The target was an HD domain-containing protein from Pedobacter, or possibly a single domain of it. The site was a mostly helical surface with adjoining loops, where hydrophobic side chains lay among charged and polar ones. The binder was a nanobody, and both chains are numbered here sequentially, without an antibody numbering scheme. Every complex was modeled, and every binding outcome was a prediction drawn from those models.

Target sequence: MNTKTPINVHDSGKGMFNTRSGLLVDFNNPKAEMIISEDIAHALSRICRFGGHTLGHYSVAAHSLLVAALAPEGMKLEALMHDAAEAYVGDVIKPLKNLLGEVYESIEHAFESVIIEKYYLDGQLLKEIKKYDRCALEMEHAAYIKDDLSAYHHIHSLIVSEIGGNFQQYQLPEIFMCQLDKYQQQRLRNMEAPDNIYFI

Starting nanobody: QVQLQESGGGLVQPGGSLRLSCAASGSTLSDFFTGWYRQDPGKGRELVALILPNDRIIYAGSVKGRFTISRDNAKNTVYLEMSSLKPEDTAVYYCNAFKVVGRGSFESFWGQGTQVTVSS

Co-folded model of the target and the binder:
Amino acid sequence: MNTKTPINVHDSGKGMFNTRSGLLVDFNNPKAEMIISEDIAHALSRICRFGGHTLGHYSVAAHSLLVAALAPEGMKLEALMHDAAEAYVGDVIKPLKNLLGEVYESIEHAFESVIIEKYYLDGQLLKEIKKYDRCALEMEHAAYIKDDLSAYHHIHSLIVSEIGGNFQQYQLPEIFMCQLDKYQQQRLRNMEAPDNIYFI
Amino acid sequence: QVQLQESGGGLVQPGGSLRLSCAASGSTLSDFFTGWYRQDPGKGRELVALILPNDRIIYAGSVKGRFTISRDNAKNTVYLEMSSLKPEDTAVYYCNAFKVVGRGSFESFWGQGTQVTVSS
């Protein structure tokens, strides 16, 4: 009997999934080596907020950039990465998540824990991000569910200000990666040498 | 309901300074995101500086360190102190106040704009 097609998301391989990079992810036991930033940026840019029921396209990556724009300088890394697990488990709307229960939530938590560890995210700052995430949610609901053009323009202006230029949806993977690198470098500089000049 | 009136624009040489004012009436600004946007002819409005209801401040990267936004709640007025002005700062500057009211309700109010021109 010949071998079958390569394993992919359509395989009955018991919680295994190939990402865009070709890495094999185990939903039963996610590990840091299975998770890379390029896969996160790619997936979040293609995952629509609100289950895709928006009038126009609005991705989790765009949402992450808005939360980073609203967040203080010292927690922009946490803001950008607060939904990074959704690159693997999806952006499941709350009513459905509640019905799925503990199985989904335990898998989501496992990815969140690995990402927190891999990216050195601060758990206290992640709690503080929630108020900026809620503010973003209310603006997004106005713009993309209620079709308020003024809310749309304010969201766009905030993201443009944060990234330093205009953007199109297809550019979001590269923009997300650029912002991730920027915020990681800012975190490293602040930790290593607030009063030290050896990096000049 | 909220009405915004800008003042303080004008012509200035590169390296110069200006102070813009935005007086609000009809409601207090304390519950609003309040700030300044600017627009070149034929382009969209870009954020310059914003004060959040909790007094946290956001600056566009292009103006950080040169511009200072402030709010005087007693006068219901927002200011933009502009220094080290460059020709690329030339634009119409608009005052804005917006508020998220819950369940996606959104209010946004604009002034009429004031011209800033930075030229030799």

The first candidate carried S108→A in CDR3, where the serine hydrogen-bonded to the target's S150 and H154. Predicted binding was far weaker, and the model could not place the nanobody reliably. Alanine is essentially serine without its hydroxyl, so those hydrogen bonds probably helped locate the loop.

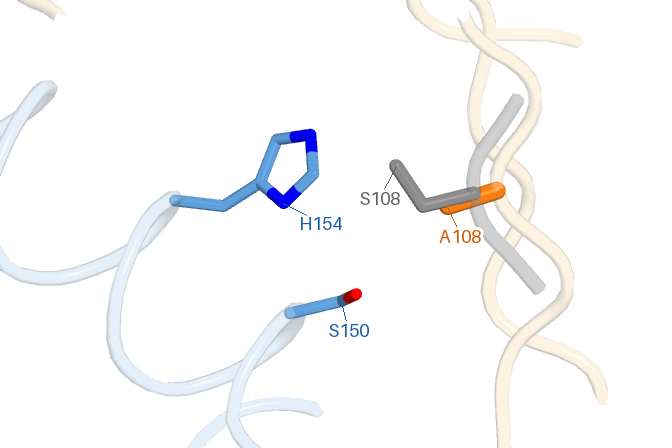
S108→A beside the target's S150 and H154, with the old side chain gray, the new one orange and target residues blue. Dashes in these pictures mark polar contacts in a single prediction; only those that persist from model to model count as bonds in the text.

N54→R and R56→K were tried together in CDR2. N54 grazed the target's Y132, while R56 hydrogen-bonded to the backbone of L70 and A71 and rested against P72. The candidate came out far behind in the prediction, with no dependable binding geometry. Extra positive charge near the target's K131 may have hurt, as may the loss of arginine's hydrogen bonds.

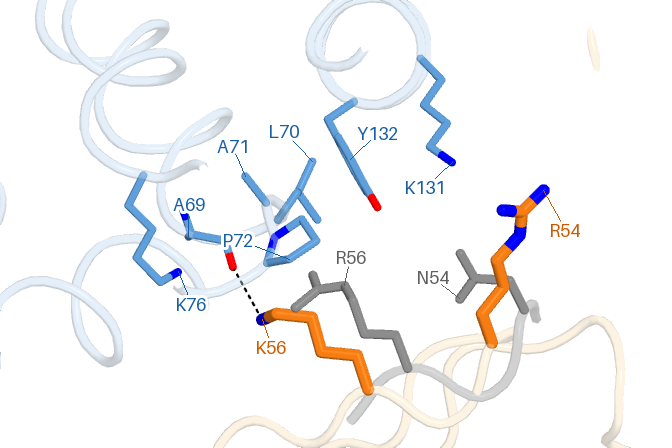
N54→R and R56→K near the target's L70, A71, P72, K131 and Y132.

G102→D and G104→F replaced CDR3 glycines. G102 brushed the target's E138, and G104 bonded to it through the backbone. Affinity was expected to fall sharply, and the complex was left uncertain. An acid beside E138 could have been repelled, or the loop may have needed a glycine's freedom to turn.

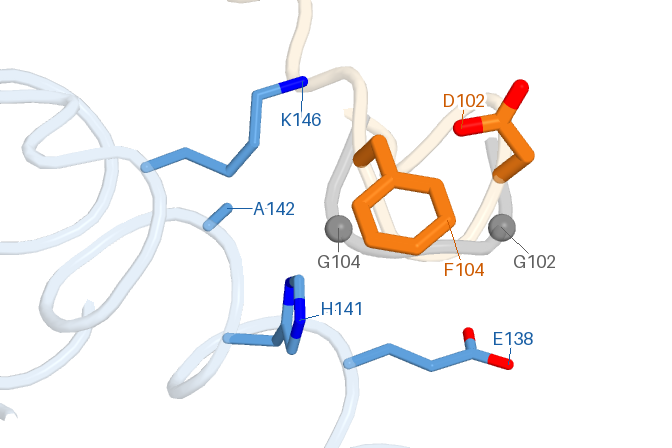
G102→D and G104→F with the target's E138, H141, A142 and K146.

Another candidate combined F33→I in CDR1 with G104→R. The phenylalanine lay against the target's C135, and the glycine supplied the backbone bond to E138. This was expected to be a much weaker binder, and no trustworthy arrangement emerged. Either losing the flat ring or crowding the CDR3 loop could have been responsible.

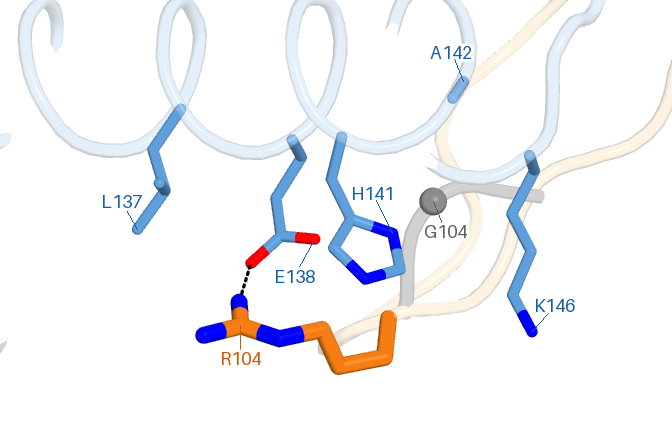
G104→R among the target's L137, E138, H141, A142 and K146.

N54→D was then paired with R103→G. The asparagine lightly touched the target's Y132, and the arginine skimmed E138, H141 and K146. Predicted binding was stronger, and the candidate became the best design so far. D54 still grazed Y132, G103 stayed near E138 and K146, and the nanobody's W110 gained contact with the target's H153. A more negative binder may have suited a surface bearing K131 and K146, although neither mutation was tested alone.

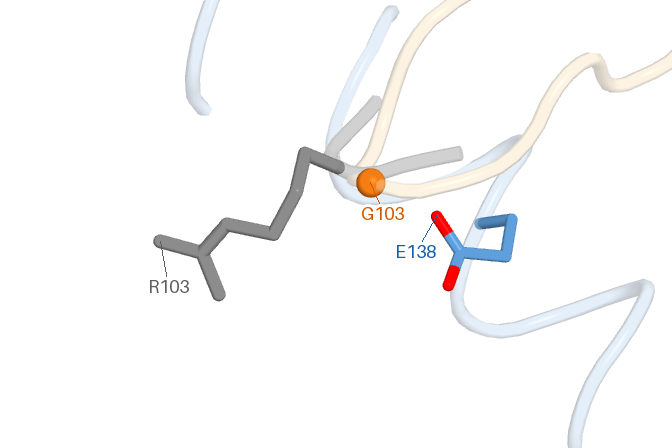
R103→G beside the target's E138.

On that background, I58→Y enlarged a CDR2 residue that loosely touched the target's A69, L158 and S161. The mutation was expected to reduce affinity greatly. Tyrosine hydrogen-bonded to the backbone of S161 and leaned on S161 and G164, but the whole nanobody shifted. Its R56 lost contact with the target's P72, G104 with E138, and F106 with S150. The ring apparently gained local contacts at the expense of the wider fit.

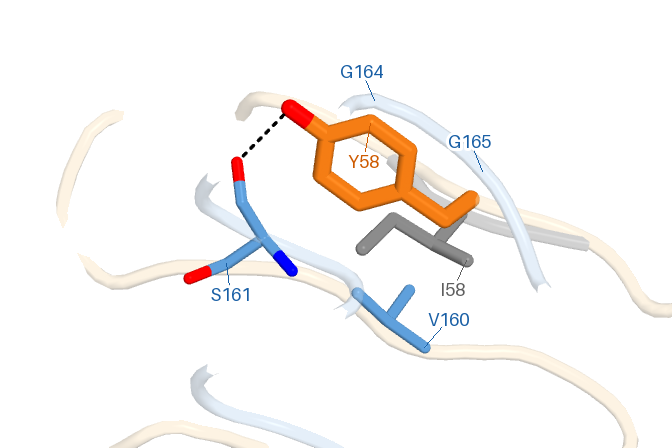
I58→Y near the target's V160, S161, G164 and G165, with the old binder laid onto the new pose.

D55→G removed a CDR2 side chain that had no lasting contact with the target. Predicted binding was essentially unchanged, and the mutation was not kept. Glycine made no contact either, though the nanobody's G103 gained a backbone bond to the target's E138. The aspartate seemed to contribute little.

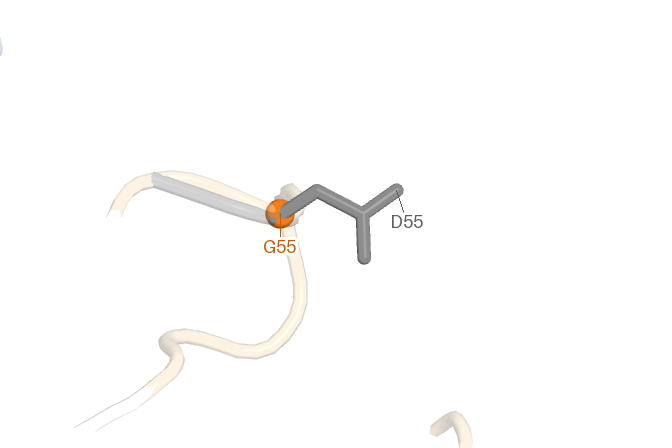
D55→G, with no target residue close enough to be drawn.

F33→Y added a hydroxyl to a ring that, in the best design so far, sat against the target's L70 and C135. The candidate fell far behind in the prediction. Tyrosine kept C135 but lost L70, and the nanobody's F106 and W110 lost contact with S150 and H153, respectively. New hydrogen bonds from its N96 to H154 and W110 to S150 did not compensate. A polar tip probably fitted this hydrophobic spot poorly.

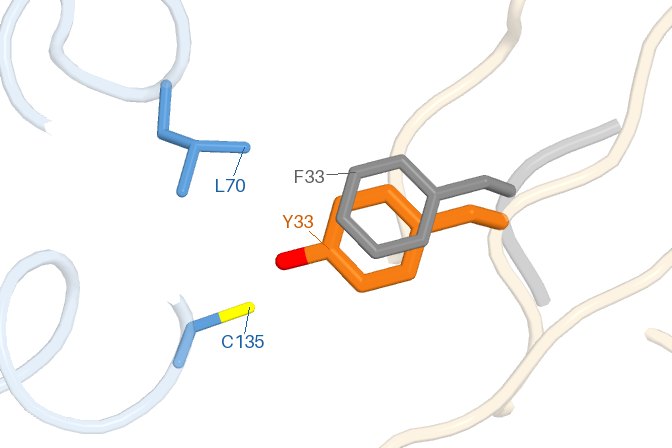
F33→Y with the target's L70 and C135.

G103→L and G104→F put bulk where one glycine brushed the target's E138 and K146 and the other bonded to E138. Predicted binding was weaker. L103 grazed R134 and E138, while F104 lay against H141 and made backbone bonds to E138 and K146. Farther along the loop, however, F106 and S108 both lost the target's S150, suggesting that accommodating the bulk disturbed their seating.

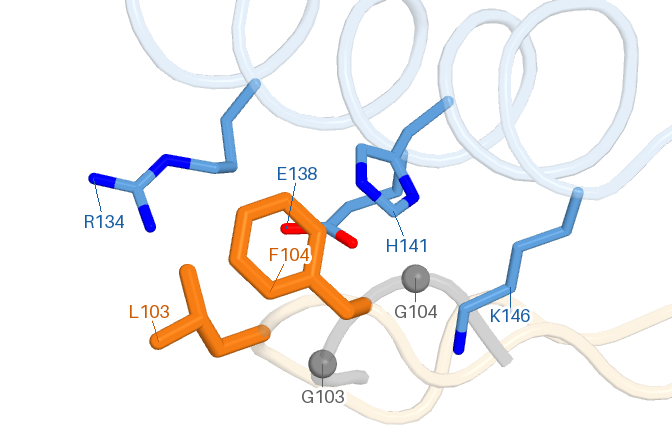
G103→L and G104→F beside the target's R134, E138, H141 and K146.

F98→G came with G103→A. The phenylalanine rested on the target's M139 and H154, whereas the glycine lay loosely by E138 and K146. The pair was expected to reduce affinity severely. G98 scarcely reached H154, and the nanobody's F106 lost contact with A142 and S150. A103 gained a backbone bond to K146, one of several new contacts, but these probably could not offset the gap left by the ring.

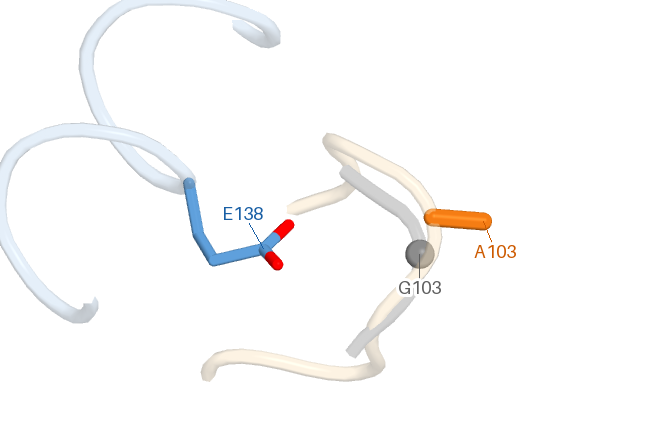
G103→A near the target's E138.

D54→H and F106→P altered a residue grazing the target's Y132 and a ring nestled among M139, A142, S150, A151 and H154. The result was expected to be a far weaker binder, with no credible placement on the target. Proline would cover much less of that patch and constrain the backbone, making it the likelier cause, though the lost charge at position 54 may also have mattered.

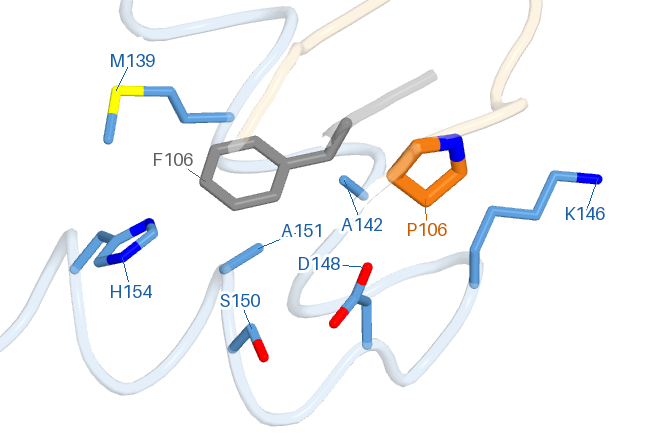
F106→P with the target's M139, A142, S150, A151 and H154.

R56→K was next combined with I58→L. The arginine bonded to the backbone of the target's L70 and lay against P72, and the isoleucine skimmed A69, L158 and S161. Predicted binding was much weaker. K56 touched P72 and Y132 but lost the backbone bond and brought its charge close to the target's K131, while L58 made only light contacts. The missing bond and the repulsion plausibly outweighed the salt bridges gained from the nanobody's D54 to K131 and K64 to E73.

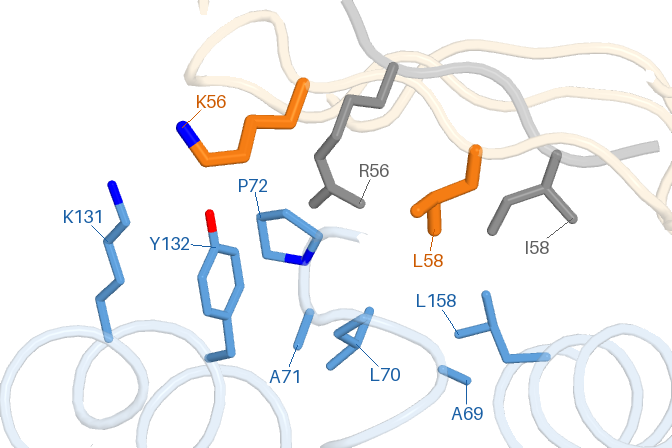
R56→K and I58→L near the target's L70, P72, K131, Y132 and L158.

L50→I and L52→G changed CDR2 leucines that lightly touched the target's L158 and L70, respectively. The candidate came out far behind in the prediction. I50 still brushed L158, G52 lost touch with the target, and the nanobody's W110 lost H153. Such modest contact changes did not explain the size of the drop; the leucines may have supported the loop's shape.

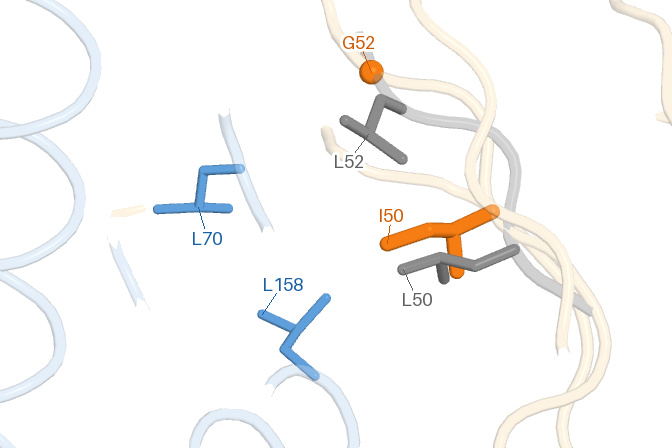
L50→I and L52→G with the target's L70 and L158.

Y59→S accompanied F106→K. The tyrosine grazed the target's S161, and the phenylalanine covered the patch around M139, A142 and H154. Affinity was expected to drop steeply, and the model settled on no reliable complex. Placing a charge on that largely nonpolar patch was probably costly, although the effect of Y59→S could not be separated.

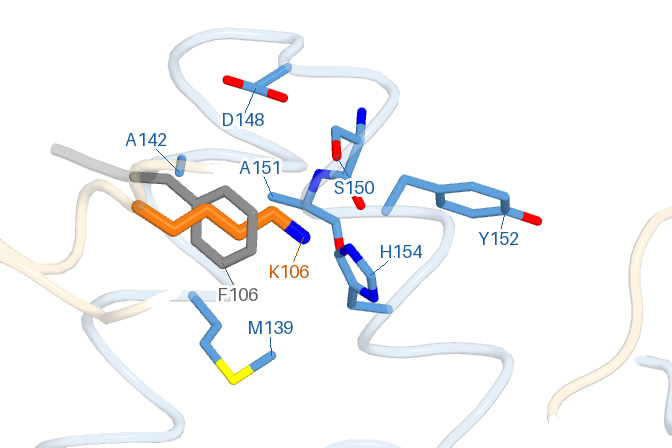
F106→K among the target's M139, A142, D148, A151 and H154, with the variant laid onto the earlier design's pose.

V101→G removed a CDR3 side chain with no persistent target contact. The mutation was expected to enhance affinity and was carried into the best design so far. G101 now brushed the target's E138, the neighboring V100 reached C135, and G103 gained a backbone bond to E138. Glycine's flexibility likely let the loop settle closer to the helix.

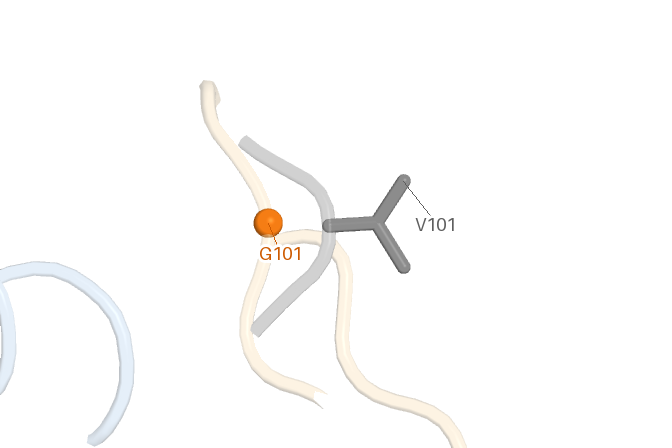
V101→G, with no target residue near enough to be drawn.

R56→W and V100→Q followed. The arginine engaged the target's L70 backbone and P72, while the valine lay against C135, E138 and M139. Predicted binding was far weaker, and the nanobody's position was unresolved. Tryptophan may have been too broad for its place, or glutamine too polar for the surface by C135 and M139.

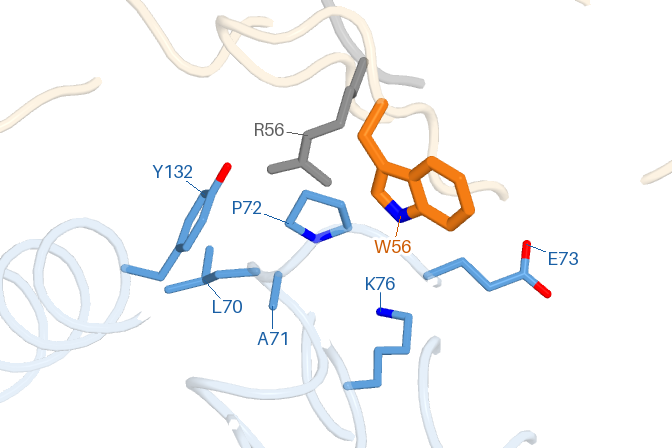
R56→W near the target's L70, A71, P72, E73 and Y132.

R56→N was paired with E107→S, replacing the same arginine at the target's L70 and P72 and a CDR3 glutamate without steady contacts. The candidate came out ahead in the prediction and became the best design so far. N56 preserved both the L70 backbone bond and the P72 contact, while S107 stayed clear of the target. The nanobody's D54 formed a salt bridge with K131, L52 met Y132 and L47 met S161, although V100 lost C135. A neutral amide plausibly did arginine's job without a positive charge near K131, but E107→S may have shared the credit.

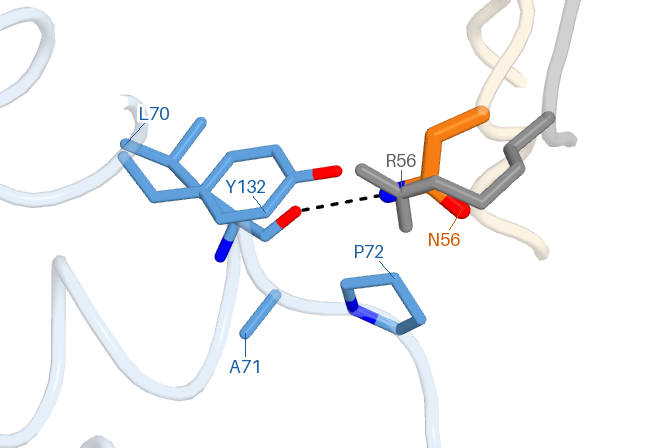
R56→N with the target's L70, A71, P72 and Y132.

G102→R placed a positive side chain where glycine brushed the target's E138. Predicted binding was about the same, and the glycine was retained. Arginine likewise only grazed E138, while the nanobody's V100 regained C135. No salt bridge formed, which may explain why the opposite charges brought no benefit.

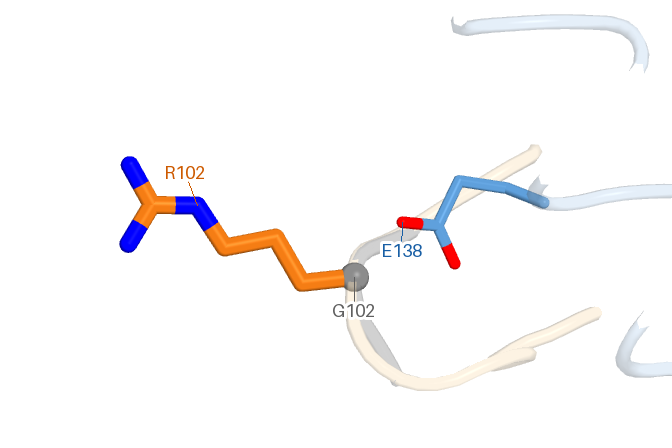
G102→R beside the target's E138.

The best design overall carried N54→D, R56→N, V101→G, R103→G and E107→S. It was expected to be a far stronger binder than the starting nanobody, and its interface was modeled with confidence.

Final nanobody: QVQLQESGGGLVQPGGSLRLSCAASGSTLSDFFTGWYRQDPGKGRELVALILPDDNIIYAGSVKGRFTISRDNAKNTVYLEMSSLKPEDTAVYYCNAFKVGGGGSFSSFWGQGTQVTVSS

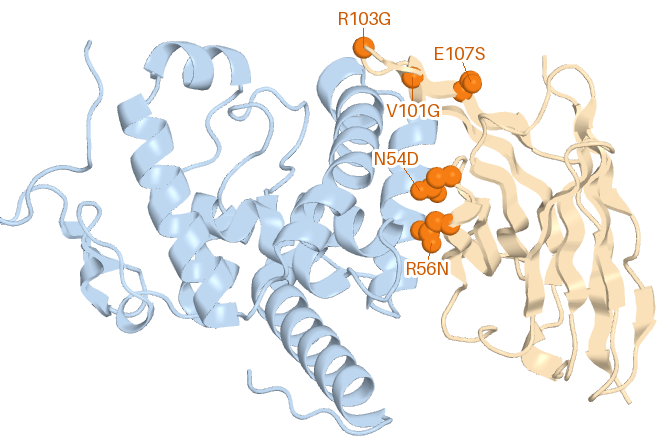
The final complex, with the target pale blue, the binder pale orange and the side chains that differ from the start shown as orange spheres.

For this target, the predictions favored a hydrophobic center, with the binder's F98 and F106 covering the target's M139 and H154, V100 beside M139, and F33 against C135. The binder's Y37 and W110 also met H154, and a hydroxyl at position 108 appeared essential there. Along the target's E138 and K146, they favored a glycine-rich CDR3 able to hydrogen-bond through its backbone. Around CDR2, they favored an acid at position 54 facing the target's K131 and a neutral hydrogen-bond donor at 56 facing the L70 backbone, though both arrived with other mutations. The binder's K64 paired with the target's E73.

The predictions argued against tyrosine at binder positions 33 and 58 and against losing the hydroxyl at 108. With less certainty, because the mutations came in pairs, they also disfavored replacing the rings at 98 and 106, adding bulk at 104, disturbing the leucines at 50 and 52, and bringing positive charge toward the target's K131. New local contacts tended not to help when established ones elsewhere were lost.